A phenylalanine projects from a helix of the target, the phosphate ABC transporter substrate-binding protein of Aliikangiella marina, and offers its aromatic ring to an 80-residue minibinder. The same helix presents tryptophan, isoleucine and alanine among several polar side chains, and charged residues lie around it. Every structure and every effect on binding described here is computed by prediction, and none is measured.

The target sequence, which may represent one domain of the protein, is MLAATNVFAESVVIVNPMNDSKLDKETIAKMFLGKTKYFSNGDKVVAISPKEKGATKQAFNEVVLDKSSSQLNAYWSKIIFTGKGRPPKEYDSDDEVKQQVASNGNVIGIIDAKSVDNTVKVVLRF

The starting binder sequence is EKYLSKEEKEEKFENIKKFIEFFAEKNGPDIEFDPDDPDSIKSLINFVKKKKKEIKKSDGDSEEYKEIFDEILEVLEELQ

The phenylalanine is Phe81 of the target, and in the starting model it meets the binder's Asn15, Ile16 and Phe19 from the first helix and Ile72 from the third. The binder's Phe22, Lys26, Tyr65 and Ile68 lie further along the site, while its loop residue Asp61 forms a hydrogen bond with the target's Gln71. Each mutant is made from, and compared with, the parent sequence, meaning the best design found up to that point. The starting binder is the first parent.

As far as binding the target goes, Lys26Tyr is predicted to be strongly detrimental. In the parent, this lysine on the binder's first helix forms salt bridges with the target's Glu52 and Glu90 and rests against Asn73. The mutant cannot be placed on the target with confidence, so its contacts are unknown. A neutral ring cannot supply the positive charge that suits these carboxylates, which is a likely reason for the loss.

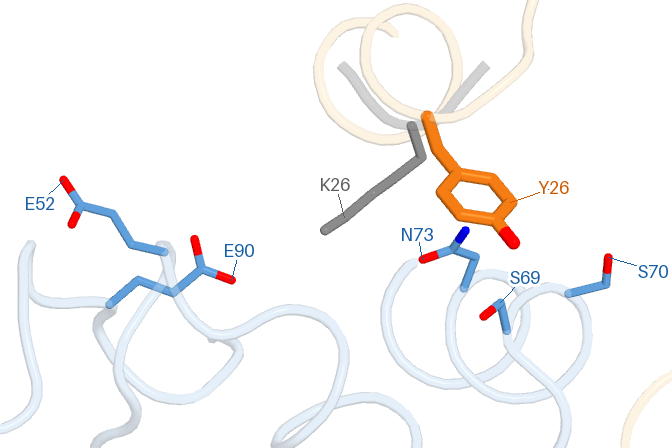
Lys26Tyr is shown near the target's Glu52, Asn73 and Glu90, with the old side chain in gray, the new one in orange and target residues in blue. The close-ups each come from a single predicted structure, whose polar contacts are dashed; only those that persist from model to model count as bonds in the text.

Tyr65Ala in the binder is expected to lower affinity for the target. The tyrosine belongs to the third helix and covers the target's Ala74, whose small side chain leaves room for a bulky partner. No reliable arrangement emerges for the mutant, but a methyl group probably cannot reach across the space that the ring fills.

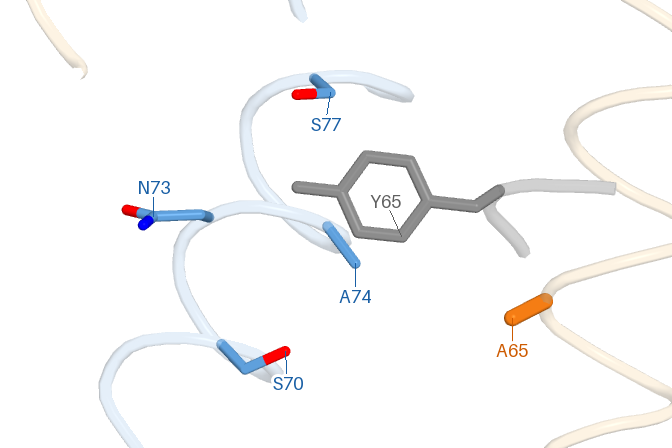
Tyr65Ala, laid onto the parent's pose, is shown with the target's Ser70, Asn73, Ala74 and Ser77.

Relative to the parent sequence, Asn15Ala makes the predicted interaction with the target weaker. Although polar, this first-helix asparagine lies against the ring of the target's Phe81. The mutant's binding mode is uncertain, and the simplest inference is that the shorter side chain leaves part of that ring uncovered.

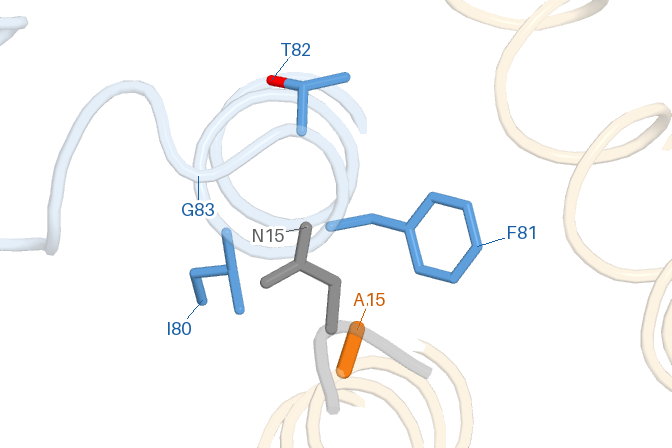
Asn15Ala is shown beside the target's Ile80, Phe81, Thr82 and Gly83.

The combined Phe19Tyr and Phe22Trp change hurts predicted binding. In the parent, the binder's Phe19 touches the target's Ser77 and Phe81, while Phe22, one helical turn away, sits among Asn73, Trp76, Ser77, Ile80 and Pro87. Both replacements preserve aromatic character but add bulk and a polar group, which closely fitted positions may not accommodate. The resulting complex is not dependably modelled, and the loss cannot be assigned to either replacement alone.

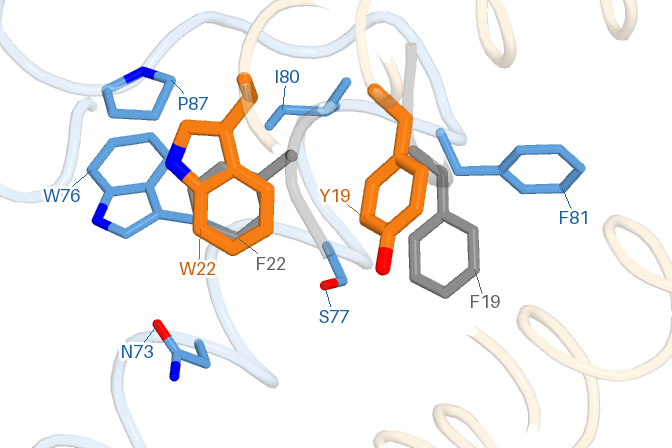
Phe19Tyr and Phe22Trp are shown with the target's Asn73, Trp76, Ser77, Ile80, Phe81 and Pro87.

Tyr65Phe appears inconsequential for binding in the prediction. The phenylalanine retains the tyrosine's contact with the target's Ala74 and also touches Ser70 and Gln71. Elsewhere, the binder's Glu25 no longer lies near the like charge of the target's Glu90, though these shifts bring no net gain. Set beside the alanine mutant, this suggests that the ring matters at position 65 and the hydroxyl is dispensable. The parent keeps its tyrosine.

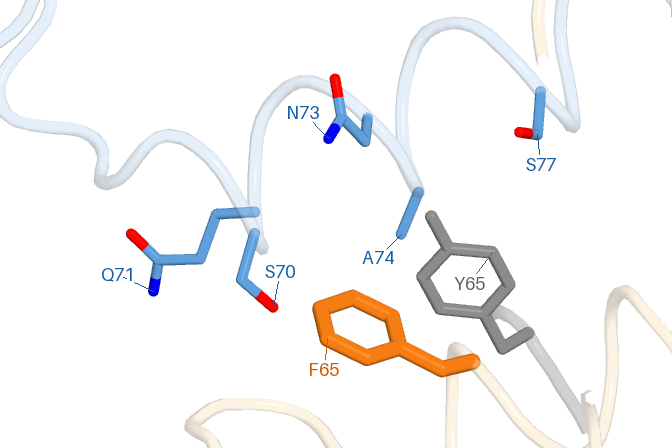
Tyr65Phe is shown with the target's Ser70, Gln71, Asn73, Ala74 and Ser77.

Introduced together into this binder, Lys12Asn and Lys26Ile are a predicted setback for binding. Both sit on the first helix, where Lys12 has no persistent contact with the target and Lys26 pairs with Glu52 and Glu90. The mutant has no trustworthy placement. Removal of the salt bridges is the more obvious explanation and agrees with Lys26Tyr, although a contribution from position 12 cannot be excluded.

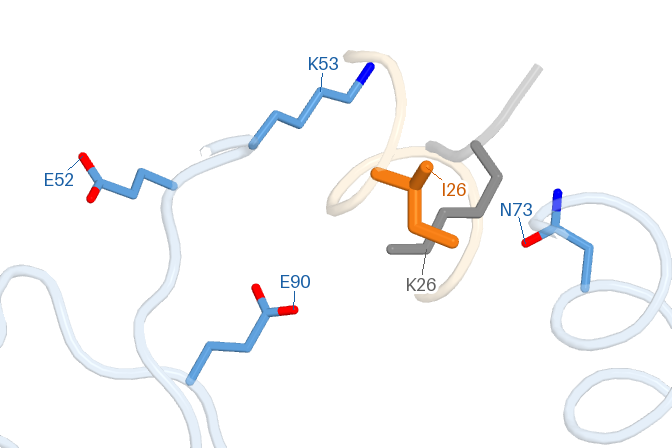
Lys26Ile is shown near the target's Glu52, Lys53, Asn73 and Glu90.

For binding to the target, Ile72Tyr is computed to be highly detrimental. The isoleucine reaches from the binder's third helix to the target's Phe81, providing a compact, nonpolar surface for the ring. Tyrosine is longer and ends in a hydroxyl, so it may crowd the other side chains gathered there. This remains an inference, since the prediction does not settle on a bound arrangement.

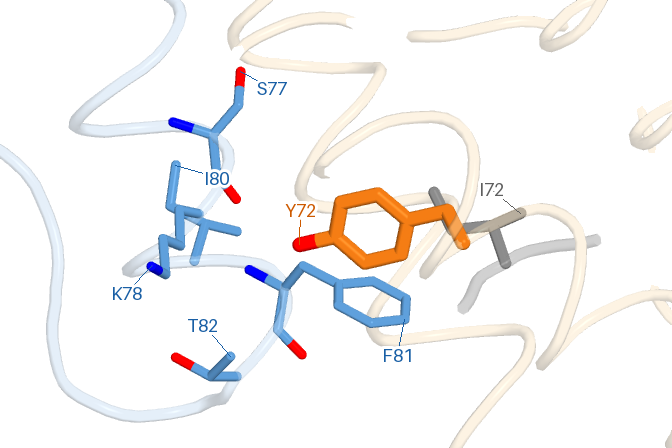
Ile72Tyr, superimposed on the parent's pose, is shown with the target's Ser77, Lys78, Ile80, Phe81 and Thr82.

Glu67Asp in the binder is expected to leave affinity for the target essentially intact. Neither the glutamate nor the aspartate makes a lasting contact with the target from this third-helix position. Shortening the side chain while conserving its charge therefore has little to disturb, and the replacement is not carried forward.

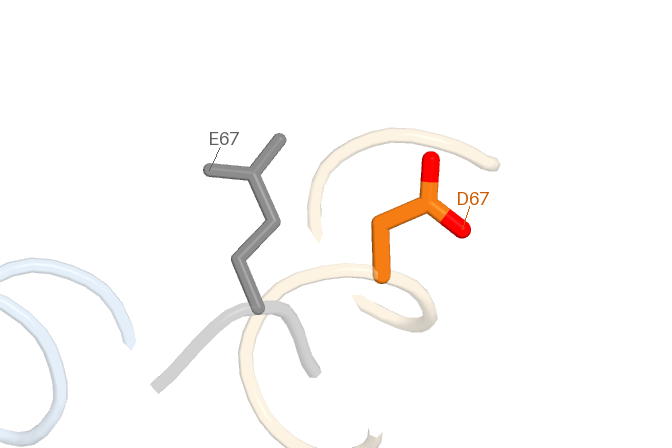
Glu67Asp is shown with the parent laid onto the mutant's pose and no target residue close enough to be drawn.

Compared with the parent sequence, Phe22Asn makes the modelled interaction much weaker. The binder's phenylalanine occupies a largely hydrophobic patch formed by the target's Trp76, Ile80 and Pro87 and bordered by Asn73 and Ser77. A small, polar amide can neither fill this patch nor shield it from water as a ring does. That probably explains why no convincing complex is obtained.

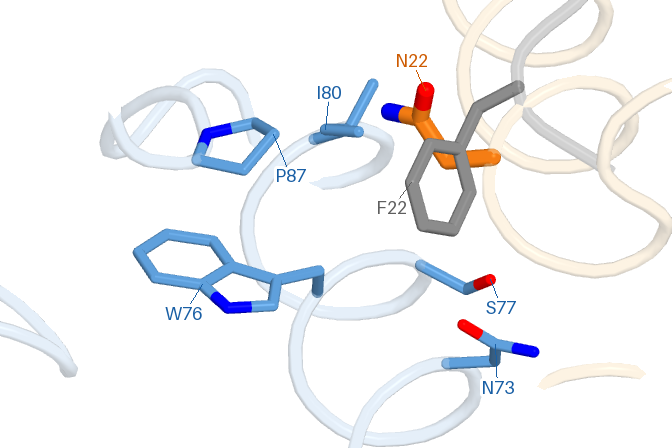
Phe22Asn, placed onto the parent's pose, is shown with the target's Asn73, Trp76, Ser77, Ile80 and Pro87.

The Ile68Arg change is predicted to hurt binding severely. In the parent, this third-helix isoleucine lies against the target's Ser77 and Lys78. Arginine would substitute a long, positively charged side chain for a compact hydrophobic one, directly beside a target lysine. Repulsion and poor fit are both plausible, but the mutant's position is too uncertain to distinguish them.

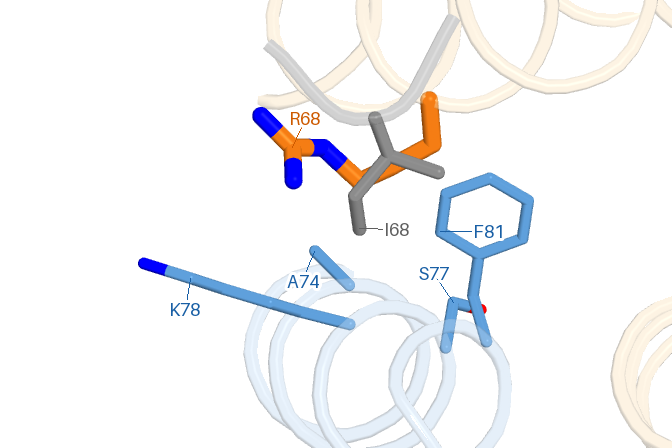
Ile68Arg is shown with the target's Ala74, Ser77, Lys78 and Phe81.

Tyr65Leu appears detrimental to binding in the model. Where the tyrosine rests firmly on the target's Ala74, leucine only grazes Ala74 and Ser77. The first helix is affected too: the binder's Phe22 loses Ser77, and Lys26 loses both Asn73 and its salt bridge with Glu52. The binder's Lys18 and Lys26 also approach the like charges of the target's Arg86 and Lys57, respectively. Taken with the alanine and phenylalanine mutants, this implies that position 65 needs the reach and flat face of a ring, beyond hydrophobicity alone.

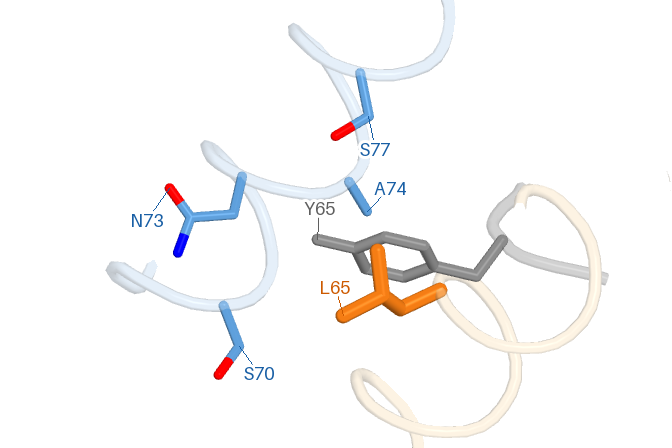
Tyr65Leu is shown with the target's Ser70, Asn73, Ala74 and Ser77.

Introduced into this binder, Phe13Leu is a large predicted improvement for binding. Neither side chain makes a sustained contact with the target from this first-helix position. Elsewhere, the binder's Asp61 gains a hydrogen bond to the target's Ser70 and a contact with Ala74, while Ile68 loses its contact with Lys78. These modest changes do not readily explain so large a gain. The smaller leucine may let the binder's helices settle differently, presenting the interface more favorably. This mutant becomes the parent sequence.

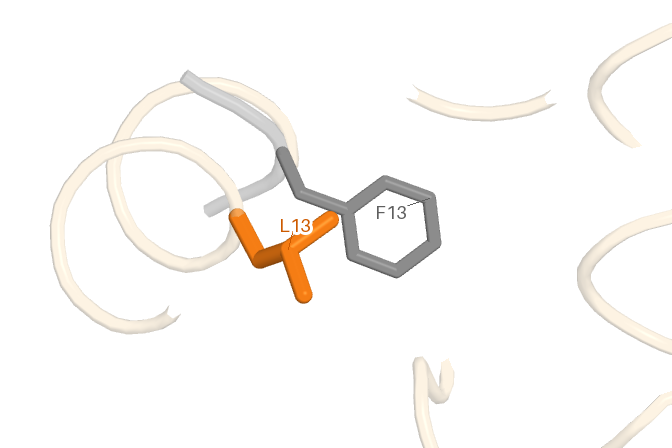
Phe13Leu is shown on the binder, with no target residue near enough to be drawn.

As far as binding the target goes, the pairing of Lys9Leu with Phe22Tyr is predicted to be beneficial. Position 9, on the first helix, stays out of regular contact with the target before and after. Tyr22 preserves the phenylalanine's contacts with the target's Asn73, Trp76, Ser77, Ile80 and Pro87 and adds a hydrogen bond to Asn73. The binder's Glu67 also gains a salt bridge with the target's Lys78. A hydroxyl-bearing ring seems well matched to a hydrophobic patch with a polar rim, but the share of each replacement in the gain is unresolved. Both join Leu13 in the new parent sequence.

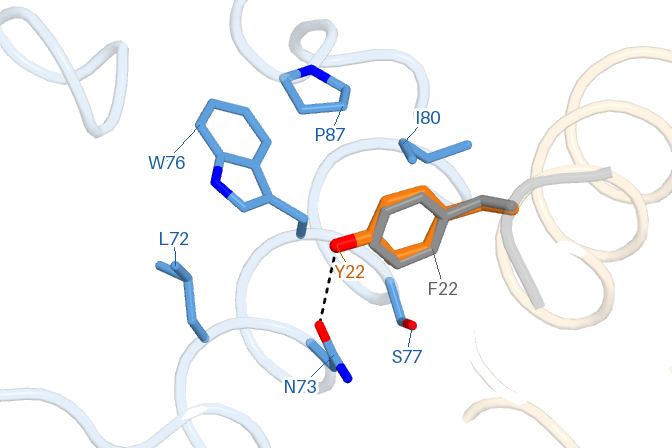
Phe22Tyr is shown with the target's Leu72, Asn73, Trp76, Ser77, Ile80 and Pro87.

Lys26Tyr, now made in this updated binder, is expected to lower affinity for the target. In the current parent, the lysine touches the target's Asn73 and forms a salt bridge with Glu90, while lying near the like charge of Lys57. Tyrosine retains only the Asn73 contact. The salt bridge thus seems to be worth more than any relief from repulsion, consistent with the earlier mutants at this position.

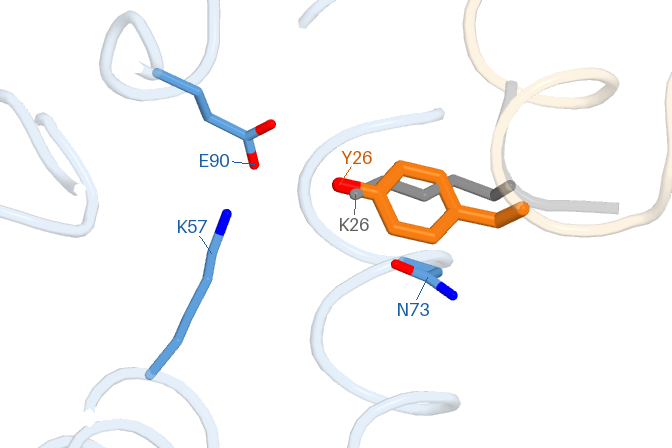
Lys26Tyr is shown with the target's Lys57, Asn73 and Glu90.

Relative to the parent sequence, Phe19His makes the computed interaction far weaker. The binder's phenylalanine lies against the target's Ser77 and Phe81, whereas the histidine mutant yields no well-defined complex. Histidine is also a flat ring, but it is smaller and its nitrogens favor hydrogen-bonding partners or water. It is probably a poor substitute beside the nonpolar face of Phe81.

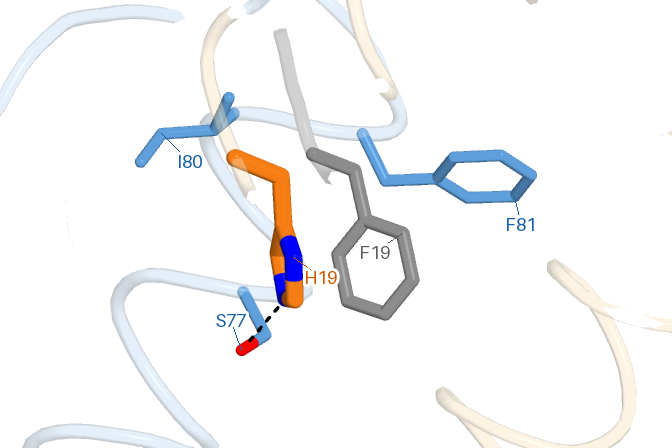
Phe19His is shown with the target's Ser77, Ile80 and Phe81.

The joint Lys26Tyr and Asn27Met change greatly hurts predicted binding. It removes the charge that pairs with the target's Glu90 and alters the neighboring first-helix asparagine, which has no stable target contact. The mutant's placement is unreliable. Because Lys26Tyr alone costs less in the same parent, methionine seems to compound the damage in this setting, for reasons the contacts do not reveal.

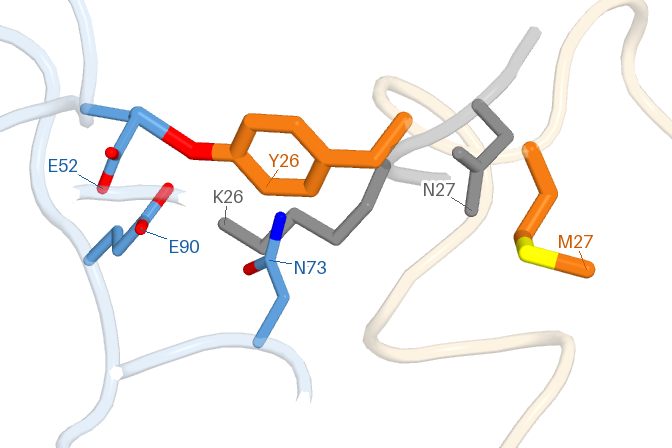
Lys26Tyr and Asn27Met are shown with the target's Glu52, Asn73 and Glu90.

Phe19Val appears, by prediction, strongly detrimental to binding. Valine still touches the target's Phe81 but exchanges Ser77 for Ile80, and the surrounding interface shifts. The binder's Asn15 gains a hydrogen bond to the Phe81 backbone, Phe23 meets the target's Asn73, and Asp59 replaces Asp61 as the partner of Ser70. Meanwhile, the binder's Tyr22 loses Ser77 and Lys26 loses Asn73. The new contacts evidently do not compensate. Together with the histidine mutant and the double mutant containing Tyr19, this suggests that position 19 favors a side chain both large and nonpolar.

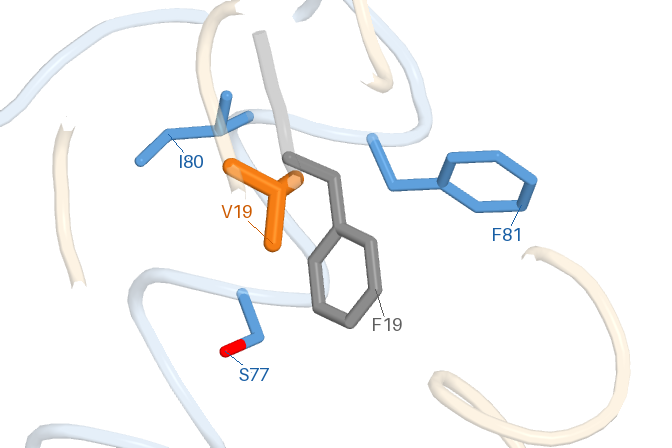
Phe19Val is shown with the target's Ser77, Ile80 and Phe81.

The best design overall carries Lys9Leu, Phe13Leu and Phe22Tyr. It has a confidently modelled interface and is predicted to bind far better than the starting binder.

Its sequence is EKYLSKEELEEKLENIKKFIEYFAEKNGPDIEFDPDDPDSIKSLINFVKKKKKEIKKSDGDSEEYKEIFDEILEVLEELQ

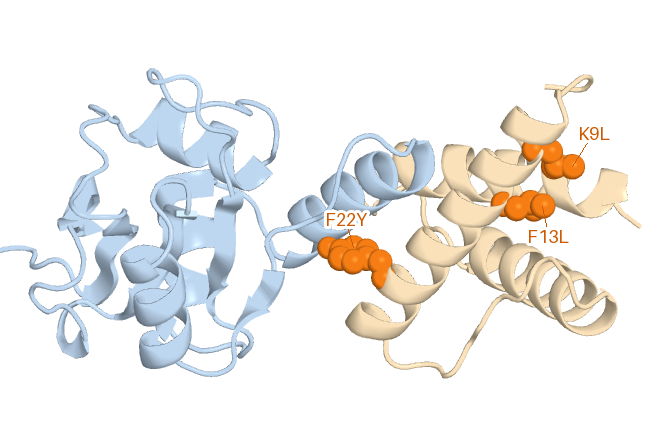
The whole final complex is shown with the target in pale blue, the binder in pale orange and the side chains that differ from the start as orange spheres.

The predictions favor a binder that surrounds the target's Phe81 and follows the helix bearing it. On the binder, this means phenylalanine at 19 and compact hydrophobic side chains at 68 and 72, with Asn15, Ile16 and Glu71 completing the enclosure. Position 22 calls for phenylalanine or tyrosine over the target's Trp76, Ile80 and Pro87, with tyrosine able to hydrogen bond to Asn73. Position 65 likewise needs either of these rings over the target's Ala74. At the margins, the binder's Lys26 supplies a positive charge for Glu90, while Asp61 bonds to Ser70 and the Gln71 backbone, and Glu67 pairs with Lys78, although the value of these two acidic contacts is not isolated.

The predictions disfavor shortening Asn15, giving up the six-membered rings at 19, 22 or 65, removing the charge at 26, and placing arginine at 68 or tyrosine at 72. They also favor leucine over phenylalanine at 13, which indicates that a residue with no steady contact of its own can strongly influence how well the binder is expected to fit this target.